The target was mitochondrial ATP synthase regulatory component factor B, from Braconidae.

Target sequence: MFELLRQGLSTSRRPLFYWLTAVFNSVSKKRIKEVGPDIACAEWLLRNGASVKWKNSTNYSNDYNSLVANVDMTKKIQGVDATDSGISHDGFPHFENCKFIEDMKLVNCVYIGDNALDHLDLLESSLKNLEISNCGNVTDKGLGSLKKLSNLKILKLSKLQAIQDLKMAQNNLTKSLPNCQIIIE

Starting nanobody, numbered sequentially along the chain: EVQVVESGGGLVQPGGSLRLSCAASGFRHPTHYQAIGWYRQAPGNQHERVAIIDFNGQTNYPDSVKGRFTISRDNAKNTGYLQMNSLKSEDTAVYYCATFNTKKFIKFEFYWGQGTQVTVSS

Predicted complex (target, then binder):
């Protein structure tokens, strides 16, 4: 098992880990202007251990080095698999103007909480399938933010240990998203 | 095998300048696809972050060095640099360069060398 930077690190190196996480999730307006929103977003996702599926592709890609070496601004993100990634809310503004993202998995994302879910309204027009699993900083408030995702068709929720009243959250979301199938496992 | 070698340290008087170099080898791709950072450790102290330059050329510095230190890189040479100006005795430390990559949650790959000594004294 290969752990974070702190594997084999002394206590004196913990501030380095948090600093790196913040830097890896930062938004560069200059980069977005240079390569467009979809490529900049993919760079952010892949450097933090996520994968993307390009529009008109069947497979997820996680090859960061190929992405940055061979920029193709015609590529548009259709799917995001953030399973086991280090993405945080600081990076979610990258979704602005990504117009084709339909699928998103937020699974085992330790830095994802309510603030990150607040940002998903940036994807209201395109997001159809959302999975949130084992994200320990997601509370009832964060689930409430999903009511804005009016095009959502499938919402999968599981292993959300910080939720106080999951049945109430489900009922409220069903009222707000009547065409969304909500699956709780 | 990825290797990182720091150089350019030495003895300098307060107010002086030094330029540290960070040579990286063994990567499959040029280092401009990865972040490069500098850290320092004085005897008895924890490691202190000093500077980082990310994949987009964005830089980040703690207040203790902001305005005095400048990180840069030459991707063609797989080399990072730390320009240190207006040096103070508090900057005395071993300076380490690091390069970073991440694949998955909590699985950063982190490479650093043996360090280079910087001593600031009269």
């Amino acid at each position: 098992m290969f752990e974070l930077l702190r594997q084999g690190l002394s206590t004196s190196r913990r501030p380095l880990f948090y600093w790196l996480t913040a830097v890896f999730n930062s938004v560069s307006k200059k980069r977005i202007k240079e390569v467009g929103p979809d490529i900049a977003c993919a760079e952010w996702l892949l450097r933090n251990g996520a994968s993307v599926k390009w529009k008109n592709s069947t497979n997820y890609s996680n090859d960061y080095n190929s992405l940055v070496a061979n920029v193709d601004m015609t590529k548009k993100i259709q799917g995001v698999d953030a399973t086991d990634s280090g993405i945080s809310h600081d990076g979610f503004p990258h979704f602005e103007n990504c117009k084709f993202i339909e699928d998103m998995k937020l699974v085992n994302c330790v830095y994802i909480g309510d603030n990150a879910l607040d940002h998903l309204d940036l994807l209201e027009s395109s997001l159809k399938n959302l999975e949130i699993s084992n994200c320990g900083n997601v509370t009832d408030k964060g689930l409430g933010s999903l009511k804005k995702l009016s095009n959502l068709k499938i919402l999968k929720l599981s292993k959300l240990q910080a939720i106080q009243d999951l049945k109430m959250a489900q009922n409220n979301l069903t009222k707000s998203l009547p065409n969304c199938q909500i699956i709780i496992e | 095998e990825v290797q990182v070698v720091e150089s350019g340290g030495g003895l300098v008087q307060p107010g002086g300048s030094l330029r540290l170099s960070c040579a990286a080898s063994g990567f499959r791709h040029p280092t401009h696809y990865q972040a490069i950072g500098w850290y320092r450790q004085a005897p008895g102290n924890q490691h202190e972050r000093v500077a980082i330059i990310d994949f987009n050329g964005q830089t980040n510095y703690p207040d203790s060095v902001k305005g005095r230190f400048t990180i840069s890189r030459d991707n063609a040479k797989n080399t990072g640099y730390l320009q240190m100006n207006s040096l103070k005795s508090e900057d005395t430390a071993v300076y380490y360069c690091a390069t970073f990559n991440t694949k998955k949650f909590i699985k950063f790959e982190f490479y650093w060398g043996q360090g280079t000594q910087v001593t600031v004294s009269s």

Every structure and binding effect described here was predicted by computation, not measured.

## Candidate 1: N56R

The mutation N56R, in the binder's CDR2, was expected to hurt relative to the starting design. It replaced a small neutral amide with a long, positively charged side chain. Neither version could be placed reliably on the target, so no contact explained the result, and the start remained the running best.

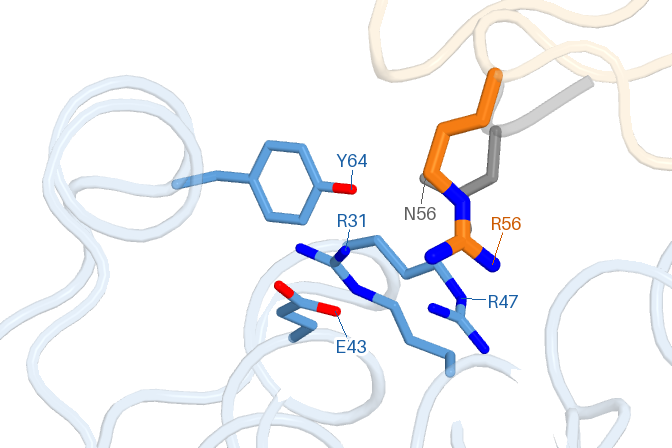
N56R with target R31, E43, R47 and Y64, the old binder laid onto the new pose (old side chain gray, new one orange, target residues blue). Here and below, any dashes link polar atoms that lie close in one sampled model; the text follows the consensus of the predictions, so the two can differ.

## Candidate 2: I52F and F55W

Together, I52F and F55W were computed to be unfavorable. Both added aromatic bulk to CDR2, but the binder's position stayed uncertain, and neither mutation could be blamed individually. Both were dropped.

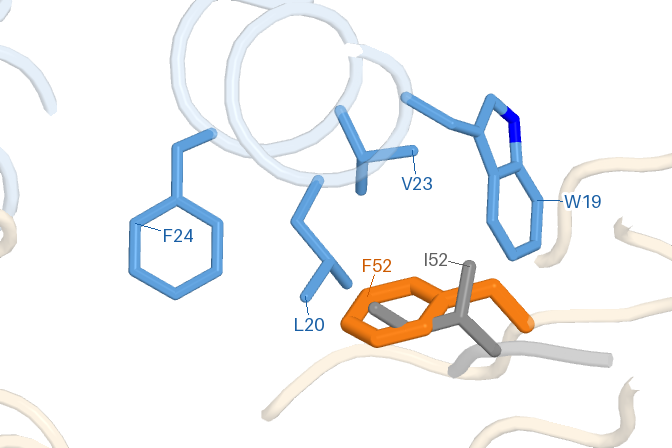
I52F with target W19, L20, V23 and F24.

## Candidate 3: F55Y

With F55Y, the nanobody was less likely to bind than the start, by the model. The mutation added only a hydroxyl to the CDR2 ring, and without a dependable pose its cost had no structural explanation.

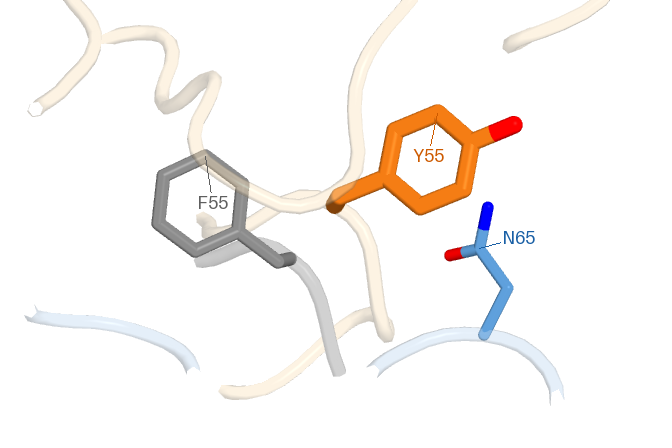
F55Y with target N65, the old binder overlaid on the new pose.

## Candidate 4: F108N

In CDR3, F108N was expected to hurt. A large hydrophobic ring gave way to a small polar group, but the model again settled on no clear complex from which to read a cause.

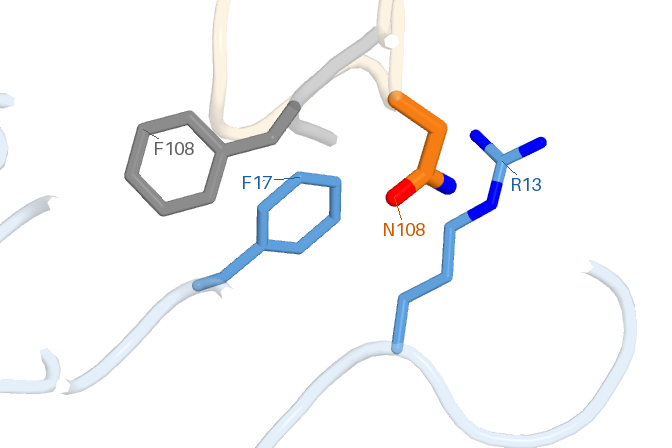
F108N with target R13 and F17, the old binder overlaid on the new pose.

## Candidate 5: F55K

F55K was computed to be unfavorable. It exchanged the CDR2 ring for a flexible, positively charged chain, and neither residue had contacts that could be trusted. The start was still the running best.

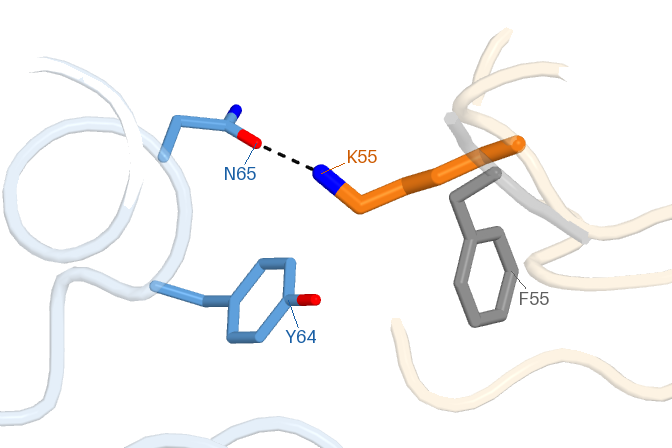
F55K with target Y64 and N65, the old binder overlaid on the new pose.

## Candidate 6: F105G and I106G

The neighboring CDR3 mutations F105G and I106G made the nanobody far more likely to bind, by the model. Where there had been no reliable placement, there was now a defined interface. Binder G105 formed a backbone-to-backbone hydrogen bond with target D84, and binder G106 made a backbone hydrogen bond to target Y111.

Glycine has no side chain and allows backbone angles that other residues resist. Removing the two bulky groups plausibly let the loop bend and approach closely enough to bond through its main chain, although the gain could not be divided between the mutations. Both were carried forward in the new running best.

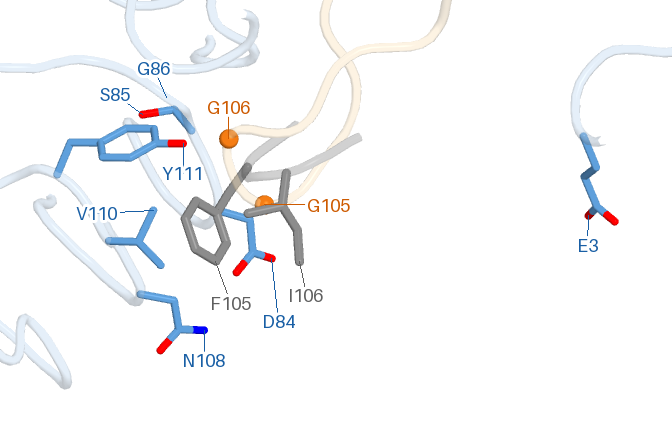
F105G and I106G with target residues including D84, S85, G86, V110 and Y111.

## Candidate 7: Y111M

Y111M, in the binder's CDR3, was expected to hurt. Neither the tyrosine nor the methionine held a consistent contact with the target, yet the pose moved. Binder R49 left target W19, and binder Q58 lost its hydrogen bond to target S26. In exchange, binder R28 gained a backbone hydrogen bond to target N65, while binder H47 and F55 met target L4 and V23, respectively.

The tyrosine may have supported the loop's shape, which would make the effect indirect. It was retained.

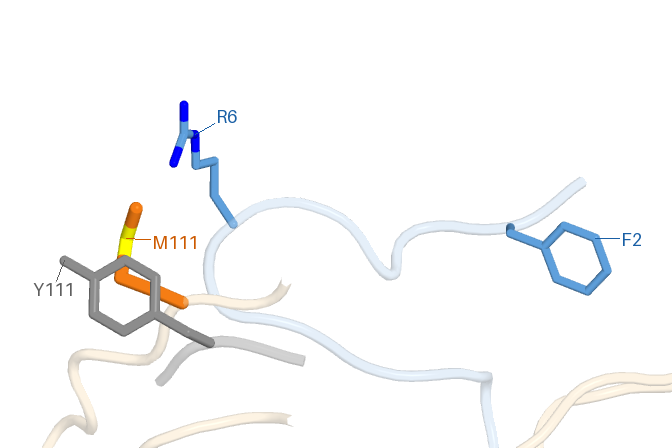
Binder mutation Y111M with target F2 and R6.

## Candidate 8: F110D

The CDR3 mutation F110D was computed to be favorable. The phenylalanine had rested against target F17. The aspartate kept that contact and added a salt bridge with target R13 and a backbone hydrogen bond to target R6. Elsewhere, binder Y39 reached target L16, and binder Y96 replaced binder W112 against target L5.

The likely lesson was charge complementarity: a position beside a hydrophobic residue can still suit an acid when an arginine lies within reach. D110 joined the two glycines in the running best.

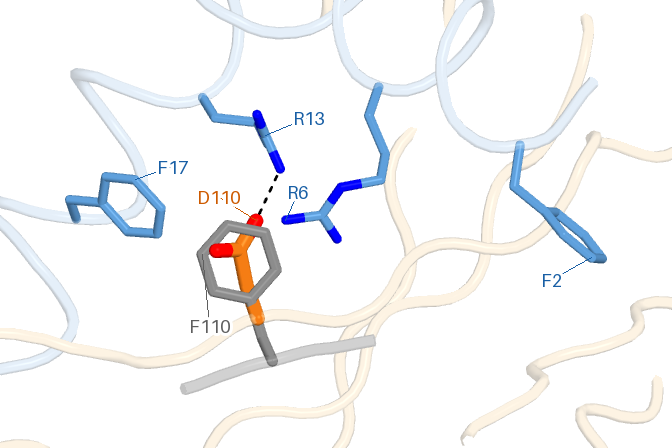
F110D with target F2, R6, R13 and F17.

## Candidate 9: A35I

A35I, in CDR1, was expected to help greatly. Alanine had touched only target F24, whereas isoleucine lay against both V23 and F24. Binder P30 and H32 also gained backbone hydrogen bonds to target N65, with H32 packing against that residue too, although binder Y39 lost target L16.

The larger hydrophobic side chain probably filled spare room beside the target helix, and may have steadied the rest of CDR1. This candidate became the running best.

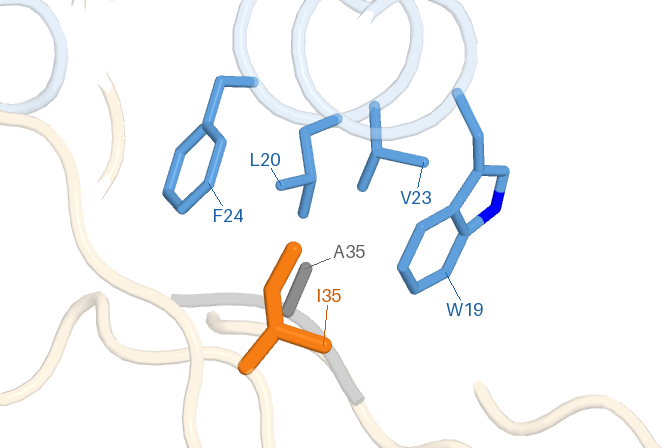
A35I with target W19, L20, V23 and F24.

## Candidate 10: G105V

With G105V in CDR3, the binder was far less likely to bind, by the model. Valine preserved glycine's backbone hydrogen bond with target D84 and added packing against target D84, S85, G86, V110 and Y111. However, the pose shifted, and binder P30 and H32 lost their hold on target N65, with H32 meeting target V68 instead.

Making room for a branched side chain seemed to displace the binder at CDR1's expense, so extra local contact was a poor guide to the whole interface. G105 stayed.

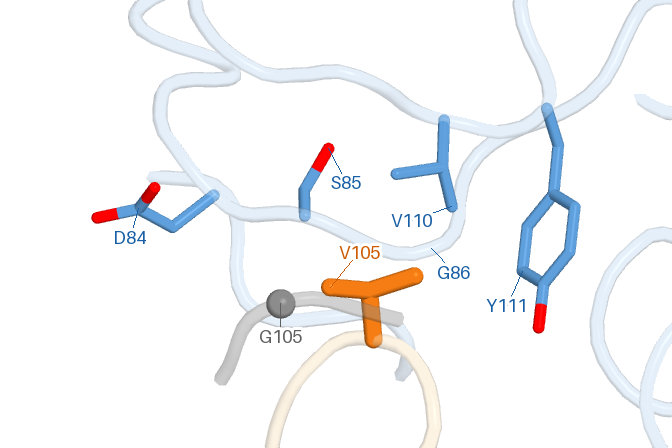
G105V with target D84, S85, G86, V110 and Y111.

## Candidate 11: G105S

G105S was computed to be roughly neutral. Serine made the same backbone hydrogen bond with target D84 as glycine, and the other contacts held. Read alongside valine and the original phenylalanine, this suggested that the position needed a small residue, though not strictly glycine. The running best was unchanged.

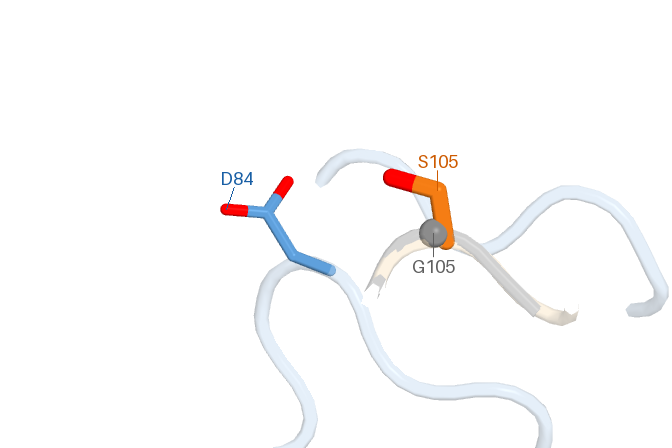
G105S with target D84.

## Candidate 12: T102L

The mutation T102L, in CDR3, was expected to hurt badly. Threonine had done two jobs, packing against target F24 and hydrogen bonding to the backbone of target R47. Leucine did neither and leaned on target N48, while binder R49 lost contact with target W19.

Threonine carries both a methyl and a hydroxyl in little space, which apparently suited this boundary between hydrophobic and polar surface. Leucine is larger, and its side chain cannot hydrogen bond. T102 was kept.

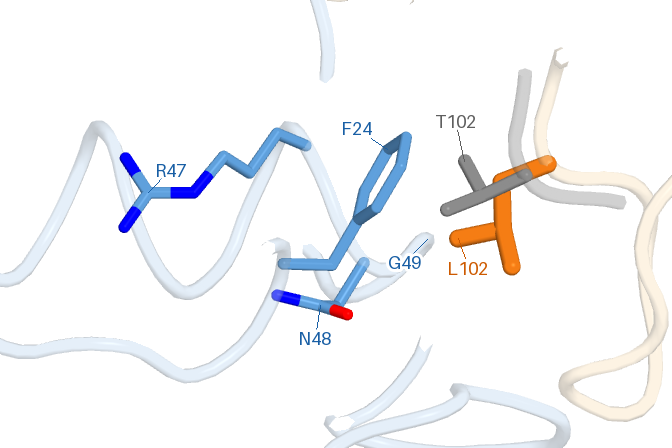
T102L with target F24, R47, N48 and G49.

## Candidate 13: N101W

N101W was computed to be unfavorable. This CDR3 position only grazed target F24, whether it held asparagine or the much larger tryptophan. Farther away, binder H47 gained contact with target L5, and binder H32 stopped packing against target N65. The local contacts did not explain the outcome, though a disturbance of CDR1 was possible. The mutation was discarded.

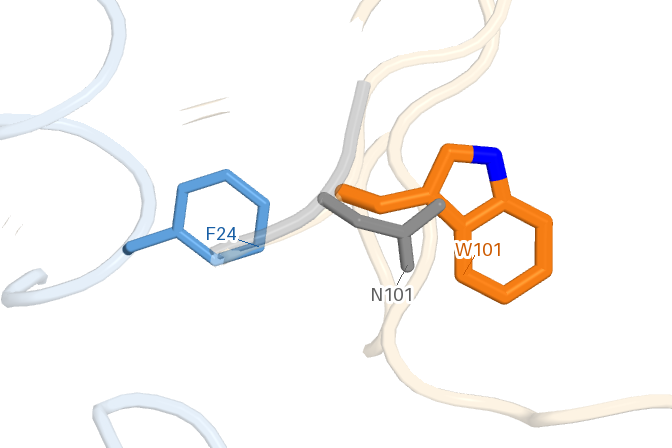
N101W with target F24.

## Candidate 14: F55L

By the model, F55L left the nanobody much less likely to bind. The CDR2 phenylalanine had lain against target V23, F24 and R47, and leucine traded all of these for target Y64. The backbone hydrogen bonds from binder P30 and H32 to target N65 disappeared, as did the packing of binder F100 on target W19.

Hydrophobicity alone therefore seemed insufficient. A flat ring could plausibly span the helix surface and the arginine's side chain in a way that leucine could not. F55 remained.

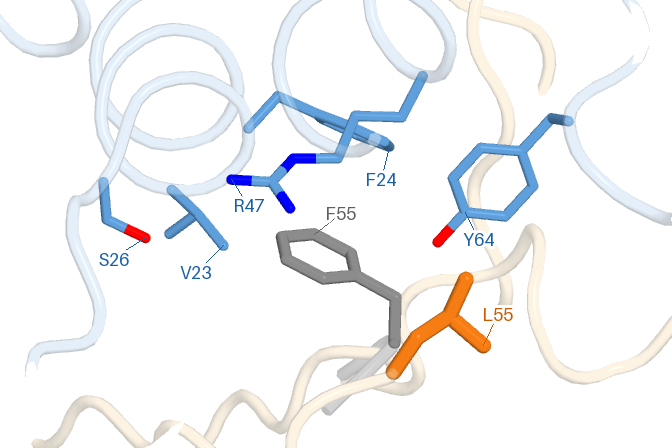
F55L with target V23, F24, S26, R47 and Y64.

## Candidate 15: G106Y

In CDR3, G106Y was expected to hurt. Tyrosine retained the backbone hydrogen bond to target Y111 and added packing on target V110 and Y111, while binder W112 picked up target F2. Nearby, however, binder K104 no longer rested on target D84.

The ring may have restricted a turn that glycine adopted easily, although the contacts alone did not settle this. The running best kept G106.

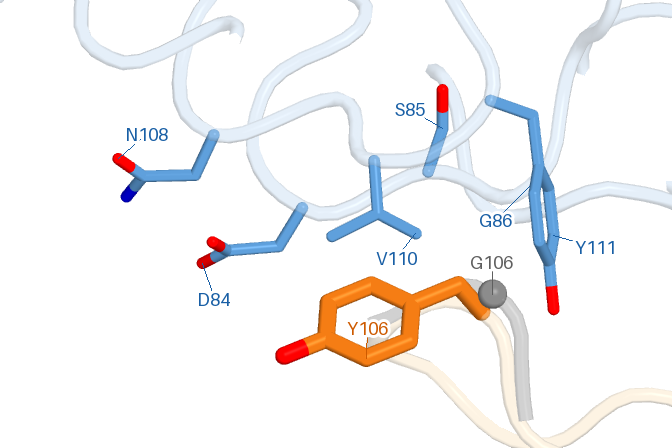
G106Y with target D84, S85, G86, N108, V110 and Y111.

## Candidate 16: F55N and F108L

The pairing of F55N in CDR2 with F108L in CDR3 was computed to be strongly unfavorable. Binder N55 gave up target V23, F24 and R47 and merely brushed Y64. Binder F108 had covered target F17, L20, T21 and F24, of which leucine reached only F24.

The pose changed as well. Binder H32 lost target N65, and binder K104 lost its packing on target D84. New contacts from binder Y33 to target F24, and from binder Y39 to target L16 and W19, did not compensate. Removing both rings probably stripped much of the hydrophobic center of the interface, but this candidate could not separate their contributions. Neither mutation was kept.

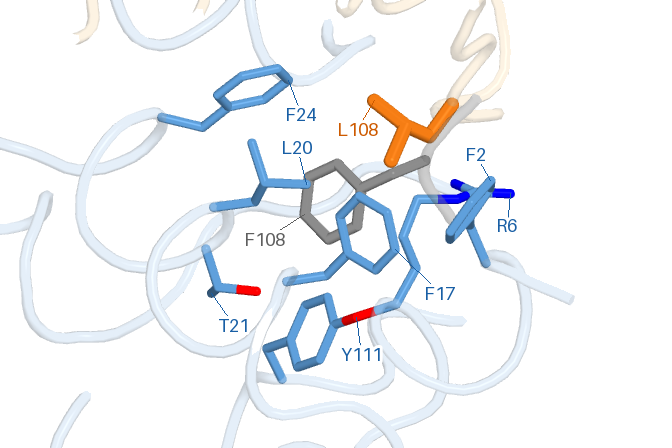
F108L with target residues including F17, L20, T21 and F24.

## The overall best and what the predictions favored

Candidate 9 was the overall best, carrying A35I, F105G, I106G and F110D. It had a confidently predicted interface and was far more likely to bind than the start, by the model.

Its sequence: EVQVVESGGGLVQPGGSLRLSCAASGFRHPTHYQIIGWYRQAPGNQHERVAIIDFNGQTNYPDSVKGRFTISRDNAKNTGYLQMNSLKSEDTAVYYCATFNTKKGGKFEDYWGQGTQVTVSS

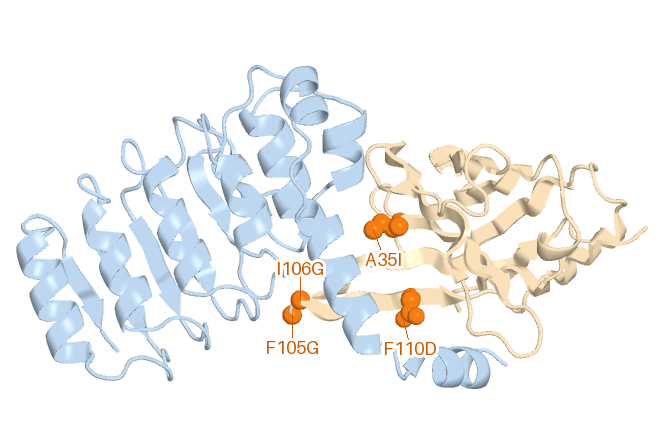
The whole final complex, with the target pale blue, the binder pale orange and the side chains that differ from the start as orange spheres.

The predictions favored hydrophobic coverage of the target's helical surface from L16 to F24. Binder I35, F55 and F108 converged on target F24, binder F100 covered target L16, W19 and L20, and binder I52 and R49 also met W19. Isoleucine was much preferred to alanine at binder position 35. Phenylalanine was preferred at 55 and 108, where every candidate with a replacement fared worse, although some lacked a reliable pose or carried a second mutation.

Around that center, the predictions favored well-placed polar groups. These included threonine at binder position 102, bonded to the backbone of target R47, and aspartate at 110, whose salt bridge with target R13 persisted in the final complex. Binder K104 bonded to the backbone of target G49 and T83, and binder P30 and H32 made backbone hydrogen bonds to target N65.

Finally, the predictions favored a compact CDR3 turn against target D84 and Y111, with glycine or serine at binder position 105 and glycine at 106. They argued against bulk in that turn or at binder positions 101 and 102, against replacing binder Y111 with methionine, and against gaining local packing at the cost of hydrogen bonds elsewhere in the interface.